# A nanobody interface on a Marinobacter DUF2203 protein

The target was a DUF2203 family protein from Marinobacter, possibly a single domain of it. Its site combined a helix rich in acidic residues, a neighboring strand and several loops. All structures and effects described here came from computational prediction, and none was confirmed by experiment.

Target sequence: MQTNSTQTELETGELLGIENELRELKNRISQLEERLSSIKGTGGPVTLNDGWKRIENWRTLEAEMDYESVERILGPAHRIDGGIVANWYYENGGRVIFYRGSVQRWEEPN

Starting nanobody: QVQLVESGGGLVQAEGSLRLSCLVSGDIDLNYLMGWYRQAPGKQREFVARIGPLGSTKYADSVRGRFTISKDNSKKTLYLQMGSLQPEDTAVYYCRLDYTRIYWGQGTQVTVSS

In silico complex, binder last:
Amino acid sequence: MQTNSTQTELETGELLGIENELRELKNRISQLEERLSSIKGTGGPVTLNDGWKRIENWRTLEAEMDYESVERILGPAHRIDGGIVANWYYENGGRVIFYRGSVQRWEEPN
Amino acid sequence: QVQLVESGGGLVQAEGSLRLSCLVSGDIDLNYLMGWYRQAPGKQREFVARIGPLGSTKYADSVRGRFTISKDNSKKTLYLQMGSLQPEDTAVYYCRLDYTRIYWGQGTQVTVSS
Repeated sequence: MQTNSTQTELETGELLGIENELRELKNRISQLEERLSSIKGTGGPVTLNDGWKRIENWRTLEAEMDYESVERILGPAHRIDGGIVANWYYENGGRVIFYRGSVQRWEEPN
Repeated sequence: QVQLVESGGGLVQAEGSLRLSCLVSGDIDLNYLMGWYRQAPGKQREFVARIGPLGSTKYADSVRGRFTISKDNSKKTLYLQMGSLQPEDTAVYYCRLDYTRIYWGQGTQVTVSS
């Protein structure tokens, strides 16, 4: 009779506990992100949104975001080079580049 | 230079229809992101619909299935066909063009009576 299964079962239990805690943390993060979005005025393009002034907002950008999502995060661009490849320029030197309506890349302000 | 002039707004009964037009003046085609936004009194301006440079469209959930955005490059005009109008659709509607900057029209009033 061996007891190796007992050690593995305890380690599996610890892993399950960690995984459950991760799941709960991810759910809590999602809830906080929803609340943050509502505070930042994500109900559409809002001319009062100064999100581009905060570096943290640039760090939330992701490839493949659409125009509306980026504008919700950063606010309207100061200057645009429109078209199939679109550039959104912000007054602090930040830039977002779209291809066919999806974020391809961006350049954070210094 | 580039100007946007909306027309086609007015007073309409609930469940009625309207078609808004946005004429783009200037030496420019319509191969840019264009859209319709609206602002009700005391509310922030909100997204209604947009059409991309290659013709892809997106609608706000509140209007999907009732409104249709389209454009006619030969007439340099953006359209919003609005059907099944409800009092909640009452707002000033604005045309938007993303060219060298964000261009806005002057707005056209849509009023839906119950």

Residues are numbered sequentially along each chain, not by an antibody scheme. Target residues are labeled as such, and all others belong to the nanobody. Each round was compared with the parent sequence, the best design up to that point.

## The target's strand and acidic patch

Round 1 paired Y99→A with R101→M in CDR3 and was computed to be strongly unfavorable. Y99 had formed a backbone hydrogen bond with target G82, while R101 only grazed target H78 and I80. The variant had no reliable pose. Alanine keeps the same backbone groups, so these contacts did not explain the loss.

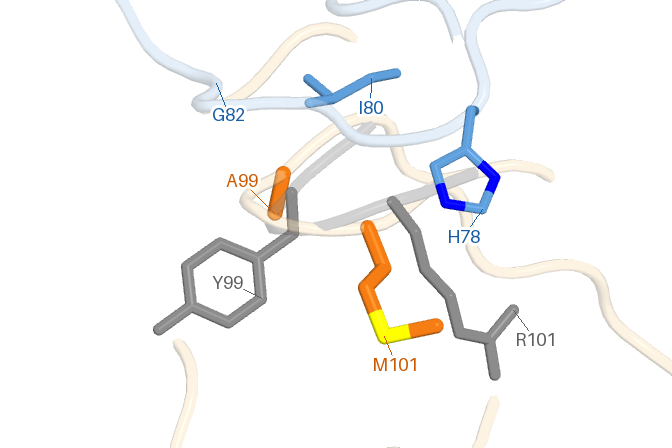
Y99→A and R101→M overlaid on the parent pose near target H78, I80 and G82, with old side chains gray, new ones orange and target residues blue. In every panel, a dashed line is a polar contact in that particular model; the text follows the consensus of the predictions, so the two can differ.

In round 2, K58→L with T100→P was computed to be highly unfavorable. K58 in CDR2 had formed salt bridges with target D66 and E68, and the T100 backbone had hydrogen-bonded to target I80. Leucine lacks the charge and proline the amide hydrogen, so either could account for the failure to dock convincingly.

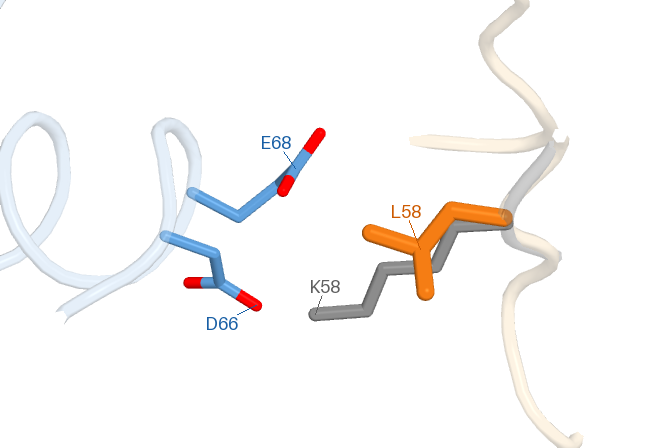
K58→L overlaid on the parent pose beside target D66 and E68.

Round 3 combined L33→S and Y99→I, a pair computed to be markedly unfavorable. L33 in CDR1 had rested against target Y67, and serine offers that ring little nonpolar surface. Branched isoleucine might instead have disturbed the backbone bond to target G82. No dependable pose remained, and the effects could not be separated.

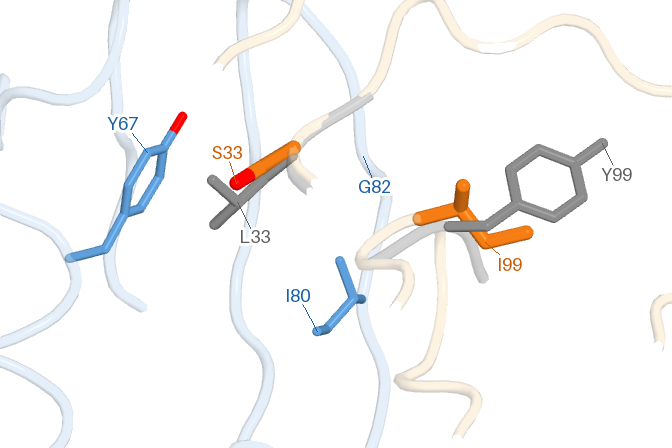
L33→S and Y99→I overlaid on the parent pose with target Y67, I80 and G82.

R96→H and I102→Y, tested in round 4, were computed to be very unfavorable, leaving the nanobody's placement uncertain. In CDR3, R96 had formed a salt bridge with target E71, and I102 had lain against target P76 and I80. Histidine is shorter than arginine and mostly neutral, while tyrosine may have crowded the nonpolar patch.

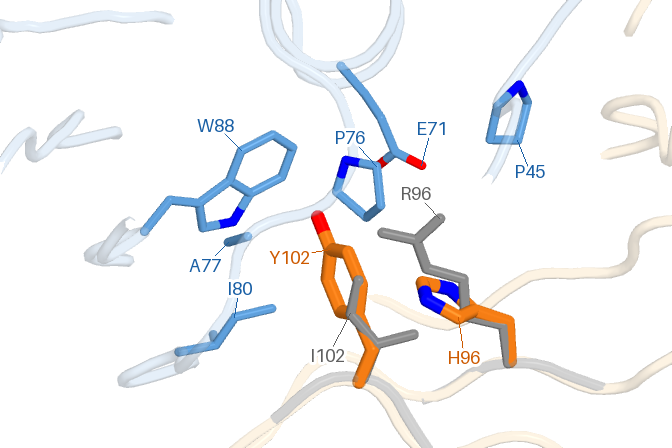
R96→H and I102→Y overlaid on the parent pose near target E71, P76 and I80.

## The helix and the glycine loop

Round 5 introduced L33→R alone, which was computed to be strongly unfavorable. Leucine's contact with target Y67 gave way to no credible arrangement. Although the helix is acidic, this spot may have been too enclosed for a long, charged side chain.

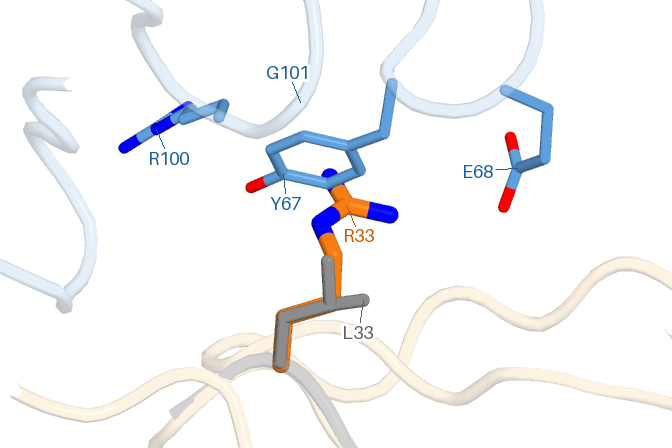
L33→R overlaid on the parent pose among target Y67, E68, R100 and G101.

The R96→N mutation of round 6 was computed to be unfavorable by a wide margin. Asparagine has neither the reach nor the charge to reproduce the salt bridge with target E71. The loss of a trustworthy pose after this single mutation suggested that the ion pair helped anchor CDR3.

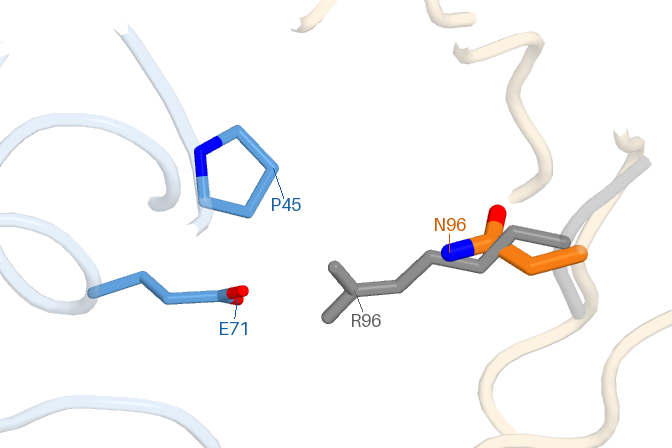
R96→N overlaid on the parent pose near target P45 and E71.

For Y32→L in round 7, the computed effect was large and unfavorable. The CDR1 tyrosine had covered target G82 and G83, whereas the variant could not be placed reliably. Glycines leave the backbone exposed, and a flat ring probably fitted that surface better than a branched aliphatic group.

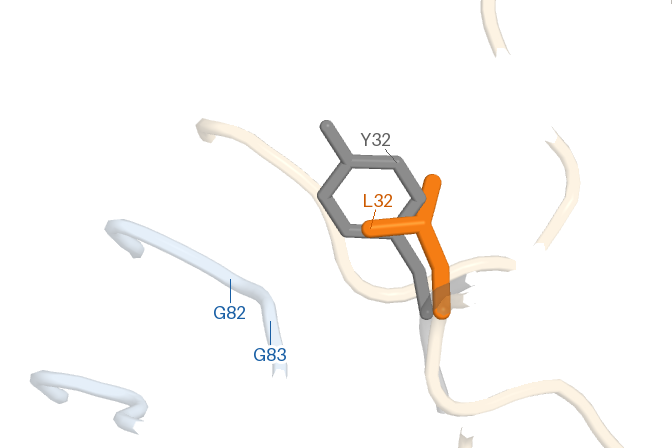
Y32→L overlaid on the parent pose beside target G82 and G83.

Round 8 tested R96→D, computed to be severely unfavorable. Aspartate put a negative charge where arginine had paired with target E71, and no convincing complex formed. Repulsion was plausible, but the result with neutral asparagine implied that losing arginine was enough.

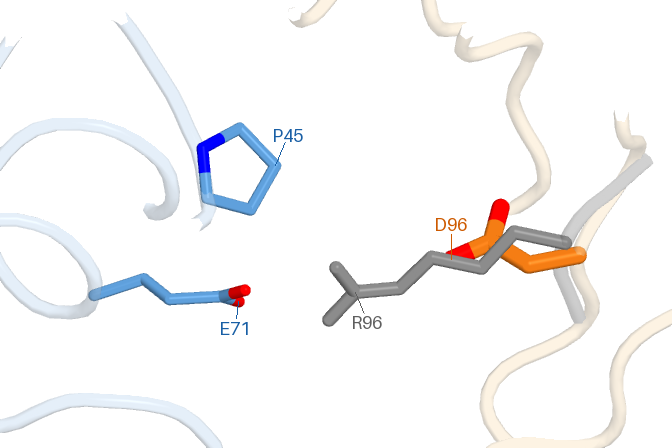
R96→D overlaid on the parent pose near target P45 and E71.

## The CDR2 face

In round 9, P53→I with L54→H was computed to be highly unfavorable and yielded no settled pose. P53 had fitted against target G83 and I84, and L54 against target I84 and R100. Removing proline's constraint may have reshaped the loop, although histidine's contribution was unknown.

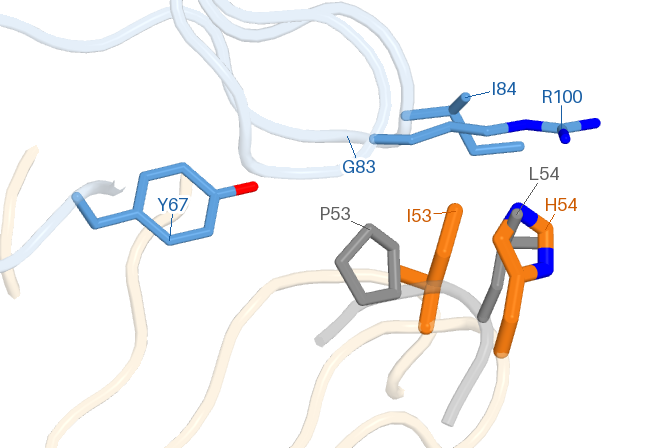
P53→I and L54→H overlaid on the parent pose with target G83, I84 and R100.

N31→V and R50→S together were computed to be markedly unfavorable in round 10. N31 had only brushed target G83, whereas R50 lay against target E68 and formed a salt bridge with it. Losing that charge was the likelier reason the pose became uncertain, though neither mutation was tested alone.

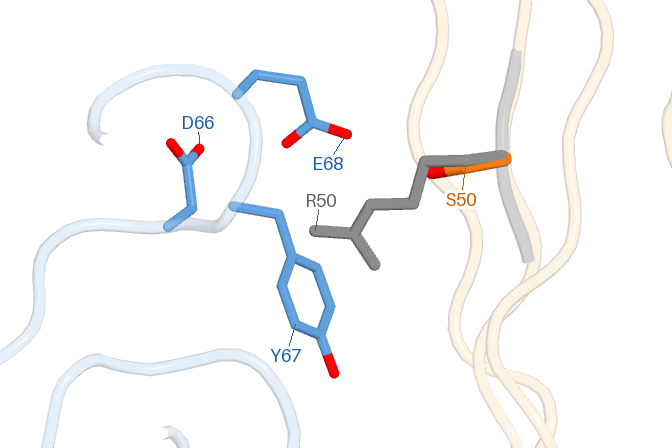
R50→S overlaid on the parent pose beside target D66, Y67 and E68.

Round 11 made the single mutation K58→I, computed to be very unfavorable. A hydrocarbon replaced the amine that had bridged target D66 and E68, and the nanobody had no well-defined placement. This suggested that K58→L could have sufficed to cause the loss in round 2.

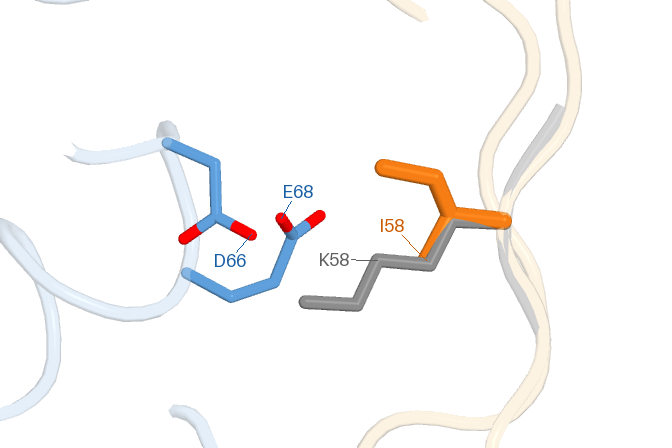
K58→I overlaid on the parent pose beside target D66 and E68.

The computed effect of L33→P with R101→K, in round 12, was strongly unfavorable. Lysine preserved the charge at a position that hardly met the target. Proline replaced the leucine against target Y67 and restricted the backbone, making it the more probable, though unproven, reason that no dependable pose emerged.

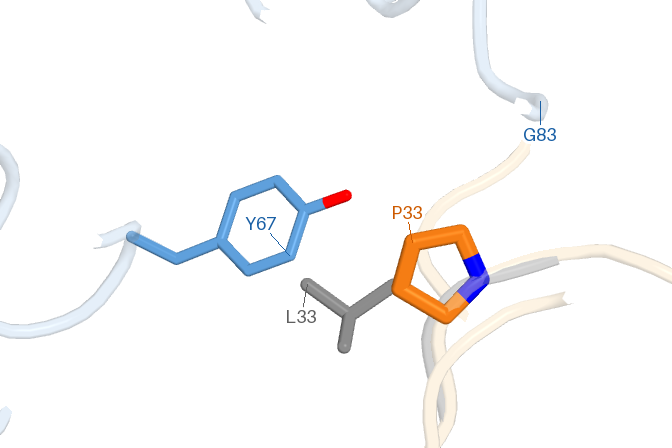
L33→P overlaid on the parent pose near target Y67 and G83.

Round 13 brought P53→Y and R96→Y, computed to be unfavorable to a large degree. One tyrosine added bulk where proline had met target G83 and I84, and the other removed the charge facing target E71. Docking became unreliable, as it had whenever R96 was replaced, so little could be learned about position 53.

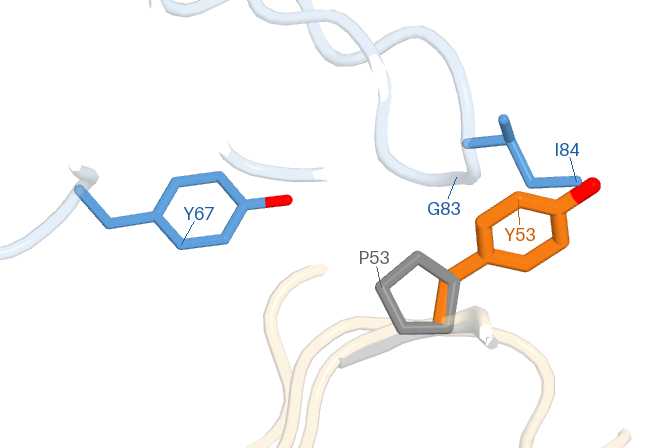
P53→Y overlaid on the parent pose with target Y67, G83 and I84.

## The surface around target Y67 and I84

L54→Y with K58→R was computed to be highly unfavorable in round 14, with no credible pose. Tyrosine enlarged the side chain next to target I84 and R100. Arginine retained the charge facing target D66 and E68 but changed its shape and reach. Either crowding or altered salt-bridge geometry might have been responsible.

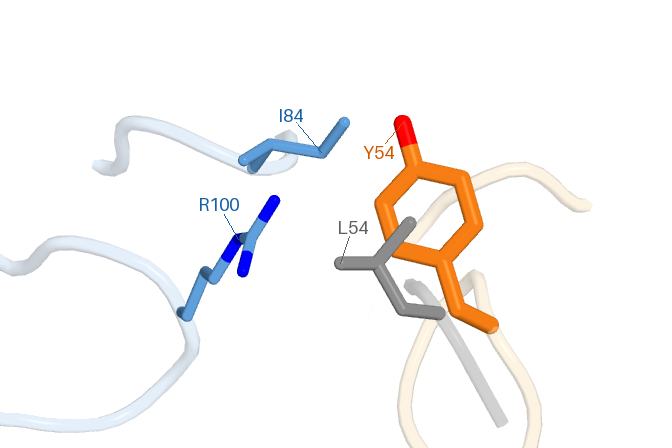
L54→Y overlaid on the parent pose beside target I84 and R100.

Round 15 joined P53→H to R101→V and was computed to be severely unfavorable. The complex again could not be modeled with confidence. Because R101 made only glancing contact, the more likely cause was the exchange of compact proline for histidine against target G83 and I84. The starting nanobody remained the parent sequence.

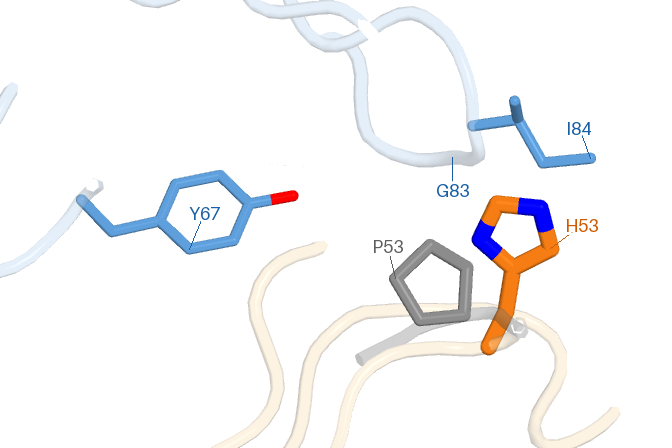
P53→H overlaid on the parent pose with target Y67, G83 and I84.

In round 16, L33→Y with L54→D was computed to be favorable, and the variant became the parent sequence. Y33 kept the contact with target Y67, reached target G83, R100 and G101, and hydrogen-bonded to the backbone of the latter two. D54 still touched target I84 but no longer target R100.

The pose also shifted. Framework R45 gained a salt bridge with target E71, while Y94 and W104 met target G44. The gain could have come from either mutation or from the repositioning that accompanied them.

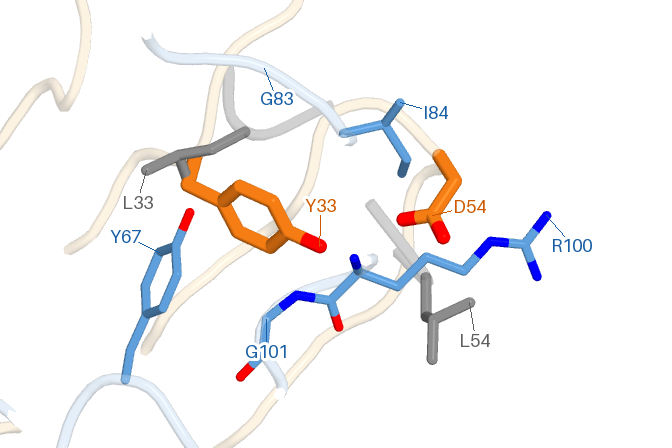
L33→Y and L54→D with target Y67, G83, I84, R100 and G101.

Round 17 applied Y33→A, which was computed to be favorable and was carried forward with D54. Alanine retained only the contact with target Y67, giving up tyrosine's other packing and its hydrogen bonds. D54 also left target I84, W104 left target G44, and G105 lost a backbone hydrogen bond to that glycine.

These losses did not explain the improvement, although a smaller side chain may have let the surfaces settle with less strain. The tyrosine's extra contacts were evidently dispensable in the model.

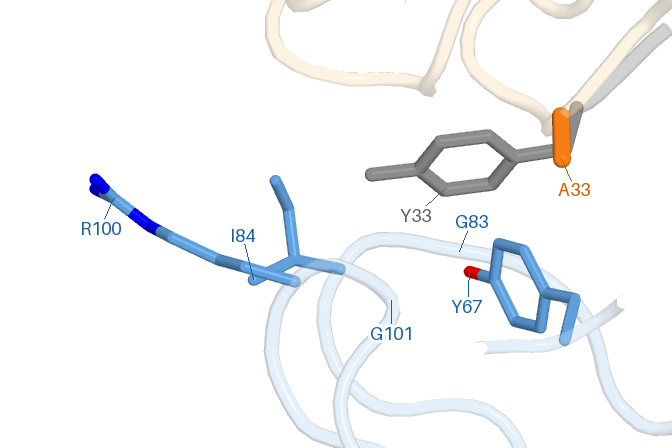
Y33→A with target Y67, G83, I84, R100 and G101.

## The interface as a whole

The best design came from round 17 and differed from the start by L33→A and L54→D. It was computed to be far more favorable than the starting nanobody, and its interface was predicted with confidence.

Best design: QVQLVESGGGLVQAEGSLRLSCLVSGDIDLNYAMGWYRQAPGKQREFVARIGPDGSTKYADSVRGRFTISKDNSKKTLYLQMGSLQPEDTAVYYCRLDYTRIYWGQGTQVTVSS

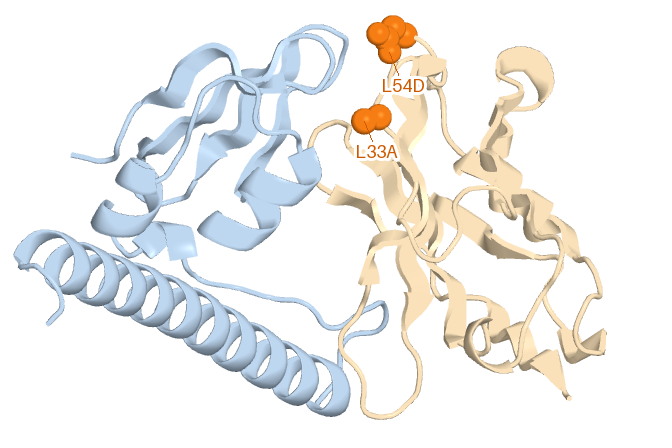
The whole final complex, with the target pale blue, the nanobody pale orange and the side chains that differ from the start as orange spheres.

The predictions favored positive side chains facing the target's acidic residues: R96 at target E71, K58 at target D66 and E68, and R50 at target E68. They also favored an aromatic ring at position 32 over target G82 and G83. Single mutations supported the roles of R96, K58 and Y32, whereas the evidence for R50 came from a pair.

The best model retained backbone hydrogen bonds from Y99 and T100 to target G82 and I80. Its packing included P53 against target G83 and I84, I102 against target P76 and I80, and F47 against target E68. Framework R45, Y94 and W104 met target P45.

Beside target Y67, the predictions preferred small, nonpolar alanine at position 33, although it was tested only alongside D54, which ended without a target contact of its own. They argued against removing the positive charges, placing arginine at position 33 or exchanging Y32 for leucine. Less directly, they disfavored replacing P53 or introducing proline at position 33 or 100.